Nanobody variants against a Corynebacterium DUF4259 protein

The target is a DUF4259 domain-containing protein from Corynebacterium, possibly a single domain of it.

Target sequence: MSTWDDTVFADENNVDFLVECDELDERDLVRALQDACTVALNHATPGDADHTTGLCAATVAAIWAGAPFTSAEVADDHPLIRSHIGACPDSFQEVALQVLDGHLDATGEDAPDGLETYVEALS

Starting nanobody sequence: EVQLVESGGGLVKPGGSLRLSCAASGFTFEYYTMAWFRQAPGKEREFVSAISSSGITAYADSVKGRFTISRDNAKNSLYLQMNSLRAEDTAVYYCAARLFAIDGDGFYQANTYWGQGTLVTVSS

All structures and binding effects described here, however plausible, are computed predictions and have not been measured.

1. Ile102Pro changes the binder's CDR3 loop (numbering is sequential along each chain), where the isoleucine rests against the target's Phe17, Glu20 and Leu24. According to the prediction, this variant binds far worse than the starting design, which remains the current lead. The variant cannot be placed reliably on the target. Proline probably gives up hydrophobic contact while also constraining the loop's backbone.

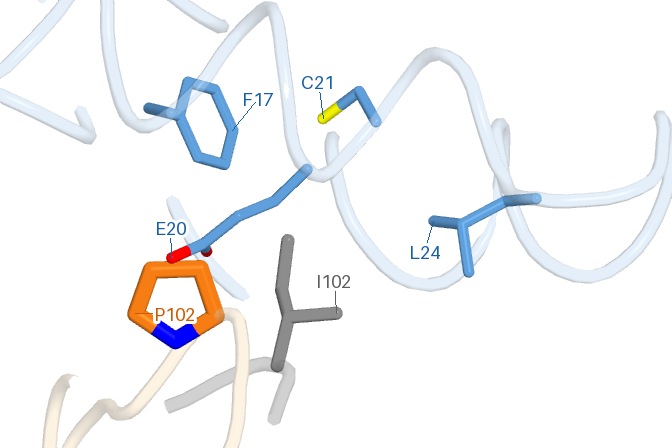
Ile102Pro laid onto the earlier design's pose, with the old side chain in gray, the new one in orange and target residues Phe17, Glu20, Cys21 and Leu24 in blue. In every panel, a dashed line is a polar contact in that particular model; the description keeps to bonds found in a majority of the models.

2. Gln109Asn shortens a CDR3 side chain that only grazes the target's Asn13 and Ala49. With it in place, the binder is predicted to underperform the current lead by a wide margin. No dependable binding arrangement emerges. Glutamine's extra reach may matter, but such light contacts do not explain so large a loss.

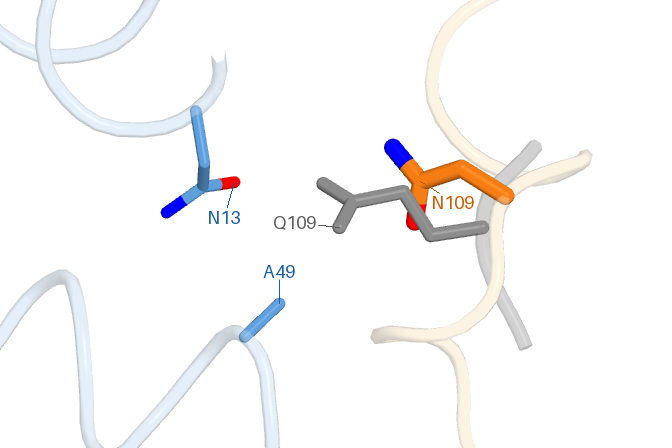
Gln109Asn beside the target's Asn13 and Ala49.

3. Asp105Arg reverses the charge of a CDR3 residue that has no lasting contact with the target. Following this replacement, the complex is predicted to be more stable, and the variant becomes the current lead. Arg105 lies against the target's Glu20 and forms a salt bridge with its Glu23. A long, positive side chain likely suits this acidic patch better than a short, negative one.

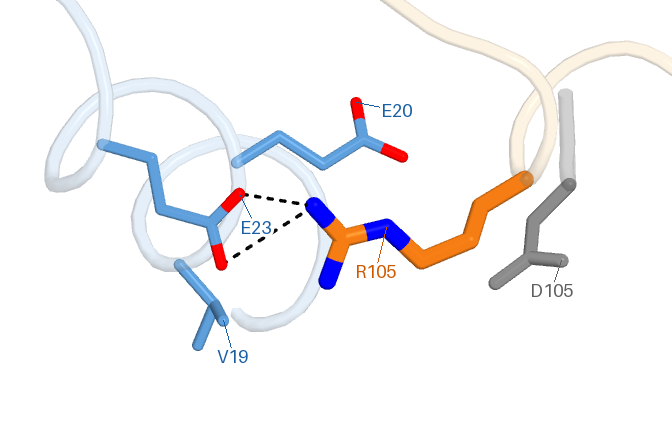
Asp105Arg with target residues Val19, Glu20 and Glu23.

4. Arg105Tyr puts an aromatic ring in place of the arginine that meets the target's Glu20 and Glu23. Predicted binding moves sharply downward from the current lead. The modelled complex is too uncertain to assign contacts. Tyrosine cannot keep the salt bridge, and its rigid ring may be hard to accommodate here.

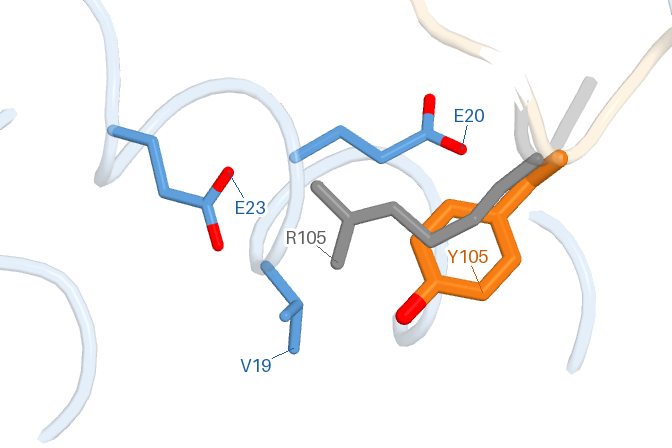
Arg105Tyr laid onto the earlier design's pose, near the target's Val19, Glu20 and Glu23.

5. Arg105Trp exchanges the same arginine, with its contacts to the target's Glu20 and Glu23, for the largest aromatic side chain. The prediction has this variant binding far worse than the current lead, so Arg105 stays. No trustworthy placement is found. As with tyrosine, bulk appears to be a poor substitute for a flexible chain with a positive tip.

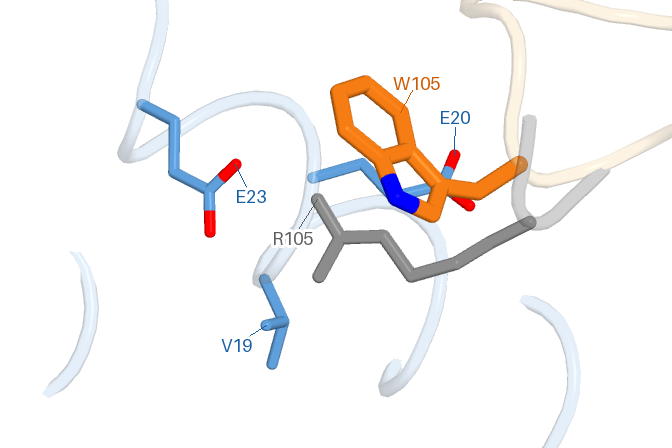
Arg105Trp overlaid on the earlier design's pose, with target residues Val19, Glu20 and Glu23.

6. Ser54Trp enlarges a CDR2 residue that hydrogen bonds to the target's Asp35 and sits against its Arg31, with a backbone hydrogen bond there too. Carrying it, the binder is expected to fall far short of the current lead. Its position on the target becomes uncertain. Serine probably fits because it offers a hydroxyl at close range, where tryptophan would crowd the target helix.

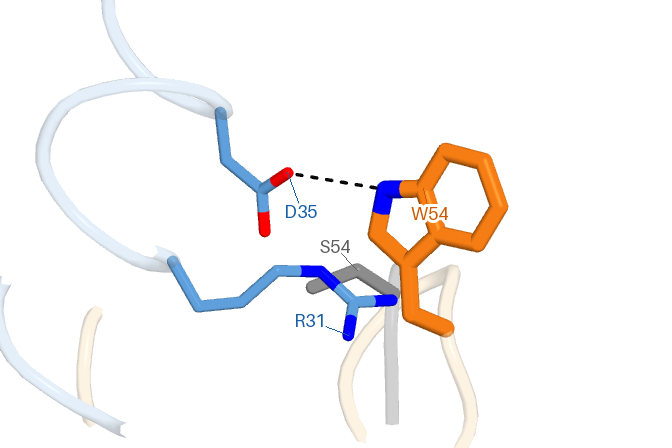
Ser54Trp next to the target's Arg31 and Asp35.

7. Asp103His replaces a CDR3 aspartate whose negative charge sits close to the target's Glu20 and Glu23. The computed complex is more stable after this change, and the variant takes over as the current lead, keeping Arg105. His103 touches the target's Glu20 and makes a backbone hydrogen bond to it, and the binder's Arg105 gains such a bond as well. Removing the repulsion likely lets the loop settle around this glutamate.

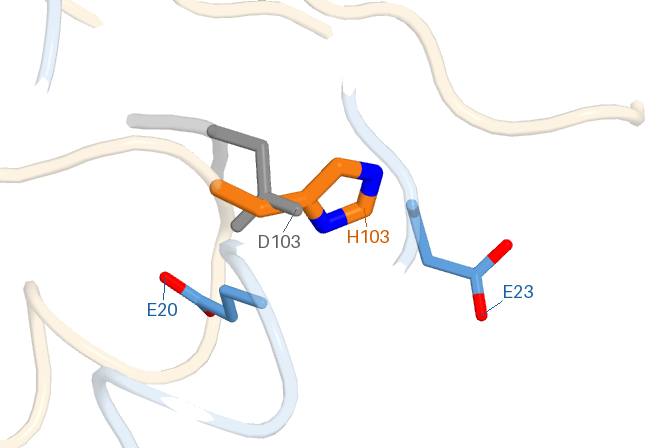
Asp103His with target residues Glu20 and Glu23.

8. Arg98Gly removes the CDR3 side chain that forms a salt bridge with the target's Asp50. The direction for predicted binding is steeply downward against the current lead. No convincing bound structure results. Losing the charge pair is one likely cause, and glycine may also loosen the base of the loop.

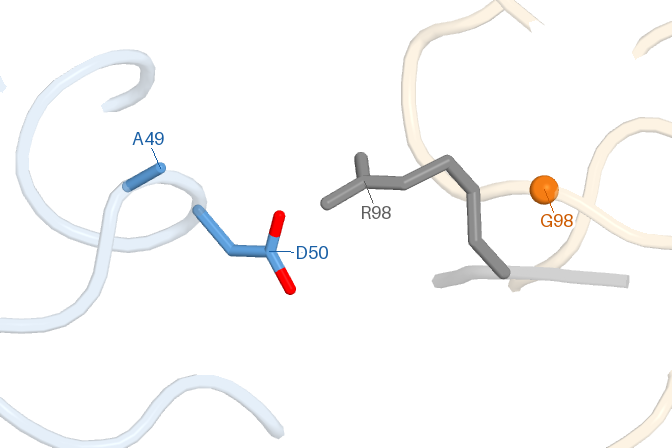
Arg98Gly beside the target's Ala49 and Asp50.

9. Arg98Asn puts a neutral amide in place of that same partner of the target's Asp50. This variant is predicted to bind worse than the current lead. Asn98 makes no persistent contact. The binder's Tyr31 picks up the target's Asn42, and its Ile102 and His103 add hydrogen bonds to target Glu20, but its Phe100 loses target Phe17 and Asp35, and its Ile102 loses target Ala32. The salt bridge may therefore help seat the neighboring hydrophobic residues.

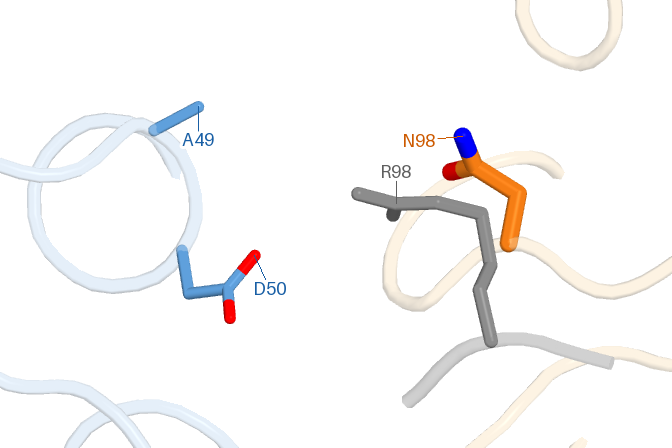
Arg98Asn with target residues Ala49 and Asp50.

10. His103Asn swaps the histidine that touches the target's Glu20, and bonds to it through the backbone, for a smaller polar residue. With it in place, the binder roughly matches the current lead in predicted binding, and His103 is retained. Asn103 still touches that glutamate, though the backbone hydrogen bonds from binder positions 103 and 105 disappear. This suggests that avoiding a negative charge matters more than the ring or those particular bonds.

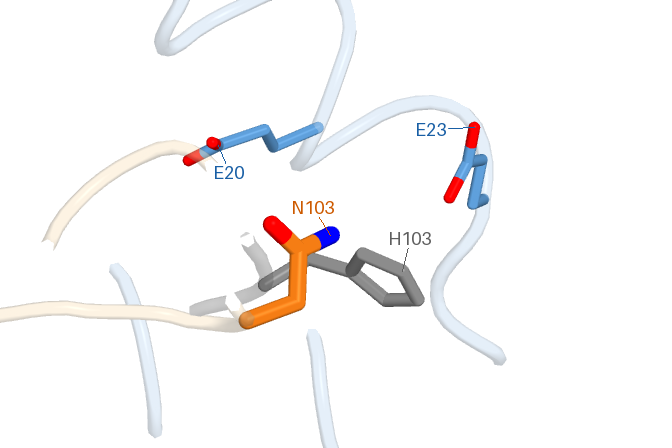
His103Asn near the target's Glu20 and Glu23.

11. Ser54Glu introduces an acid where the binder's serine touches the target's Arg31 and hydrogen bonds to its Asp35. Following the replacement, the modelled complex is far less stable than that of the current lead. Its geometry is unresolved. Although glutamate could in principle pair with Arg31, it probably repels Asp35 and, like tryptophan, may be too large for the space.

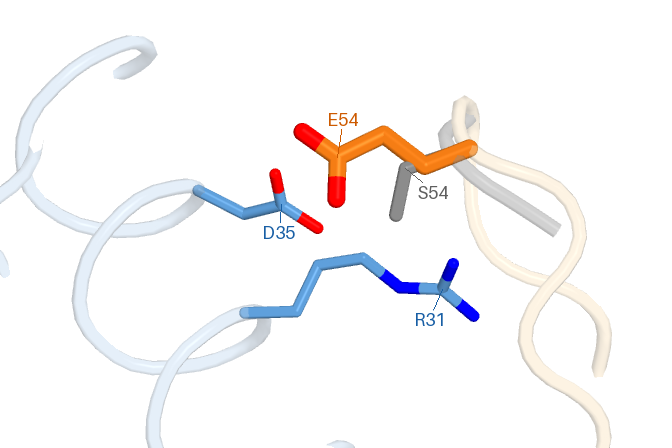
Ser54Glu laid onto the earlier design's pose, beside target residues Arg31 and Asp35.

12. Ile102Pro is now made in the lead carrying His103 + Arg105, where the isoleucine contacts the target's Phe17, Glu20, Cys21, Leu24 and Ala32. Predicted binding drops a long way. Again the binder has no reliable placement. The changes nearby do not appear to relieve the need for isoleucine's shape on this largely hydrophobic patch, or for a backbone free of proline's constraint.

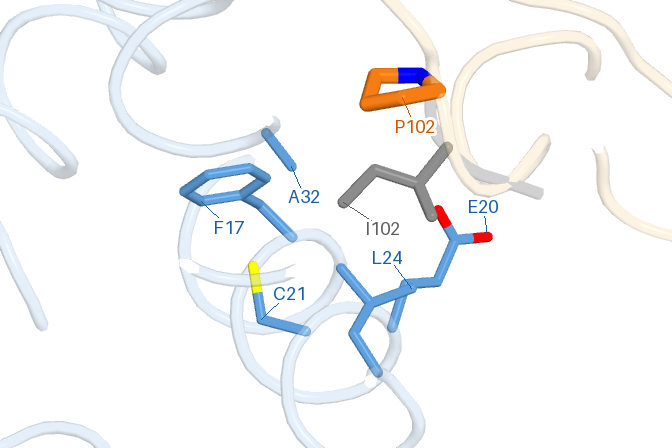
Ile102Pro overlaid on the earlier design's pose, with the target's Phe17, Glu20, Cys21, Leu24 and Ala32.

13. Ile56Leu moves the branch point of a CDR2 side chain that lies against the target's Arg31 and Ala32. According to the prediction, the variant binds about as well as the current lead, which keeps Ile56. Leu56 holds both contacts and also reaches the target's Asp28. The binder's Ser52 gains a hydrogen bond to target Asp35, while its Ile102 loses touch with target Cys21. Either aliphatic shape seems to serve here.

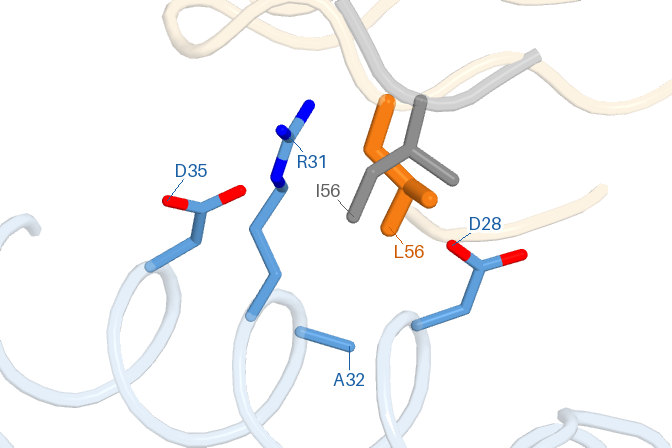
Ile56Leu among target residues Asp28, Arg31, Ala32 and Asp35.

14. Leu99Tyr places an aromatic ring where a CDR3 leucine nestles against the target's Val39 and His43. With this replacement, the binder is predicted to perform far below the current lead. The structure is too doubtful to read new contacts from. The longer, stiffer tyrosine may simply not fit where leucine does.

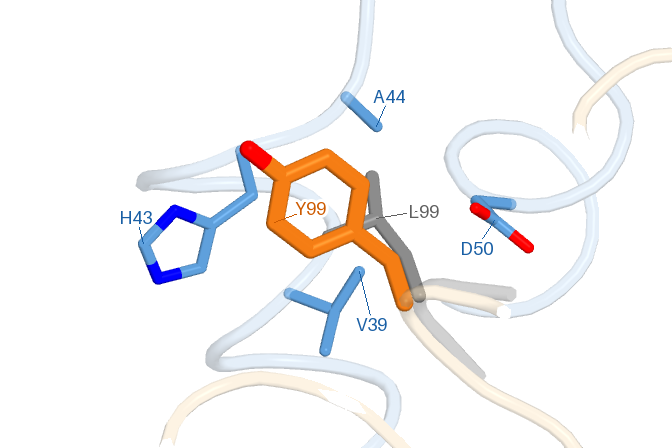
Leu99Tyr with the target's Val39, His43, Ala44 and Asp50.

15. His103Ala trims to a methyl group the binder side chain that touches the target's Glu20, at a position whose backbone also bonds to that residue. The complex is predicted to become more stable, and Ala103 joins Arg105 in the new current lead. Alanine keeps both interactions, and the binder's Gly104 adds a backbone hydrogen bond to the same glutamate. A small, uncharged residue probably lets the loop's backbone close around it more easily than aspartate, histidine or asparagine does.

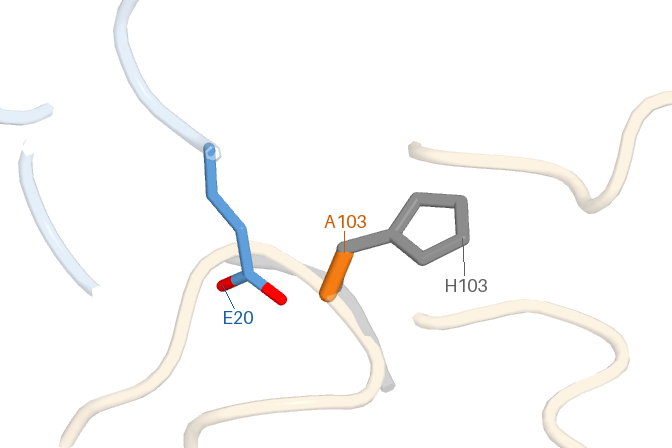
His103Ala beside the target's Glu20.

16. Arg105Asn replaces a binder arginine that now lies along the target's Asp16, Val19 and Glu20, with a salt bridge to Asp16 and a backbone hydrogen bond to Glu20. Computed binding moves downward from the current lead. Asn105 still touches both acids, keeps the backbone bond and adds a side-chain hydrogen bond to Glu20. However, the salt bridge and the Val19 contact are gone, as is the bond from the binder's Gly104. A neutral hydrogen bond apparently cannot make up for arginine's charge and reach.

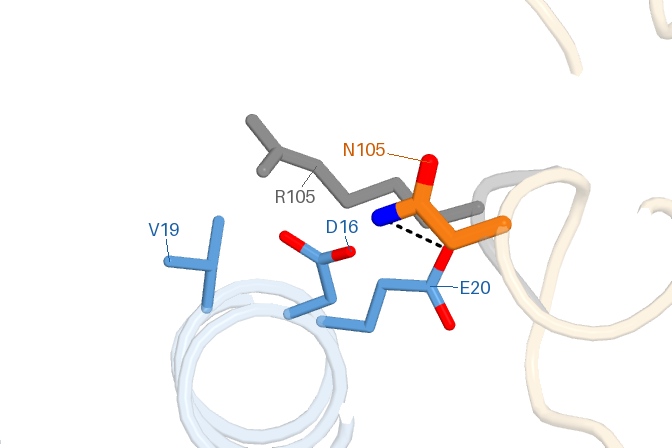
Arg105Asn with target residues Asp16, Val19 and Glu20.

17. Phe100Asn puts a small polar residue in place of the CDR3 ring that sits among the target's Phe17, Asp35, Ala36, Val39 and Thr53. The variant is expected to bind worse than the current lead. Asn100 keeps Ala36 and Thr53 and hydrogen bonds to the backbone of the target's Asp50. The binder's Tyr31, Leu99 and Ile102 gain interactions, but its Ile102 loses target Ala32, and its Ala103 and Gly104 lose contacts with target Glu20. Asparagine likely leaves a mostly nonpolar site underfilled.

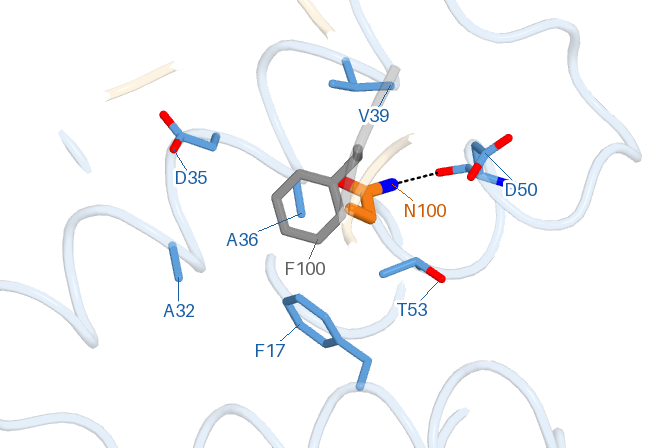
Phe100Asn amid the target's Phe17, Ala32, Asp35, Ala36, Val39, Asp50 and Thr53.

18. Phe100Met substitutes a flexible hydrophobic chain for the same ring, which contacts the target's Phe17, Asp35, Ala36, Val39 and Thr53. With it in place, the binder is predicted to be about level with the current lead, so Phe100 stays. Met100 keeps Asp35, Ala36 and Val39 and makes a backbone hydrogen bond to the target's Asp50. Set beside asparagine, this suggests that hydrophobic bulk matters more here than aromaticity.

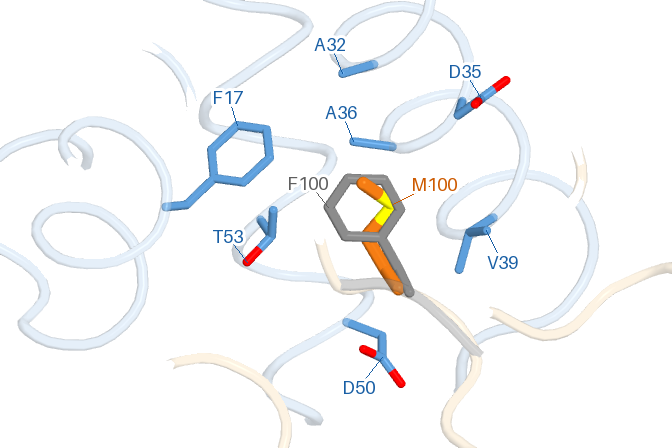
Phe100Met with target residues Phe17, Ala32, Asp35, Ala36, Val39, Asp50 and Thr53.

The best design in the series is variant 15, which differs from the start by Asp103Ala + Asp105Arg. It is predicted to bind far better than the starting nanobody, and its interface is modelled with confidence.

Final nanobody sequence: EVQLVESGGGLVKPGGSLRLSCAASGFTFEYYTMAWFRQAPGKEREFVSAISSSGITAYADSVKGRFTISRDNAKNSLYLQMNSLRAEDTAVYYCAARLFAIAGRGFYQANTYWGQGTLVTVSS

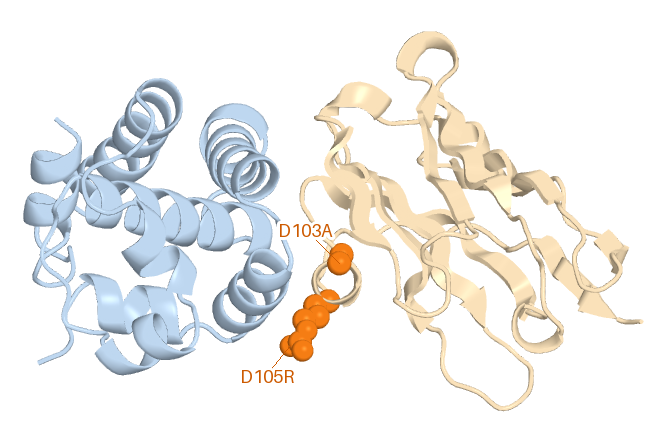
The whole final complex, with the target in pale blue, the binder in pale orange and the side chains that differ from the start as orange spheres.

The predictions favor a binder that covers this target's nonpolar patches while complementing the acids around them. CDR3 carries most of the interface. Its hydrophobic center is Leu99 against the target's Val39 and His43, phenylalanine or methionine at position 100 over the target's Ala36 and Val39, and Ile102 against the target's Phe17, Cys21 and Leu24. On either side, the binder's Arg98 pairs with target Asp50 and its Arg105 with target Asp16, or with Glu23 in an earlier lead. Binder position 103 does best small and neutral, with the backbone of residues 103 to 105 bonding to the target's Glu20.

In CDR2, the favored choices are a small serine at 54, hydrogen bonding to the target's Asp35, and isoleucine or leucine at 56. The binder's Gln109, which hydrogen bonds to the target's Asn13 in the final model, is best kept at full length. The predictions argue against acidic residues at binder positions 54, 103 and 105, large aromatic rings at 54, 99 and 105, proline at 102, a small polar residue at 100, and giving up either Arg98 or Arg105.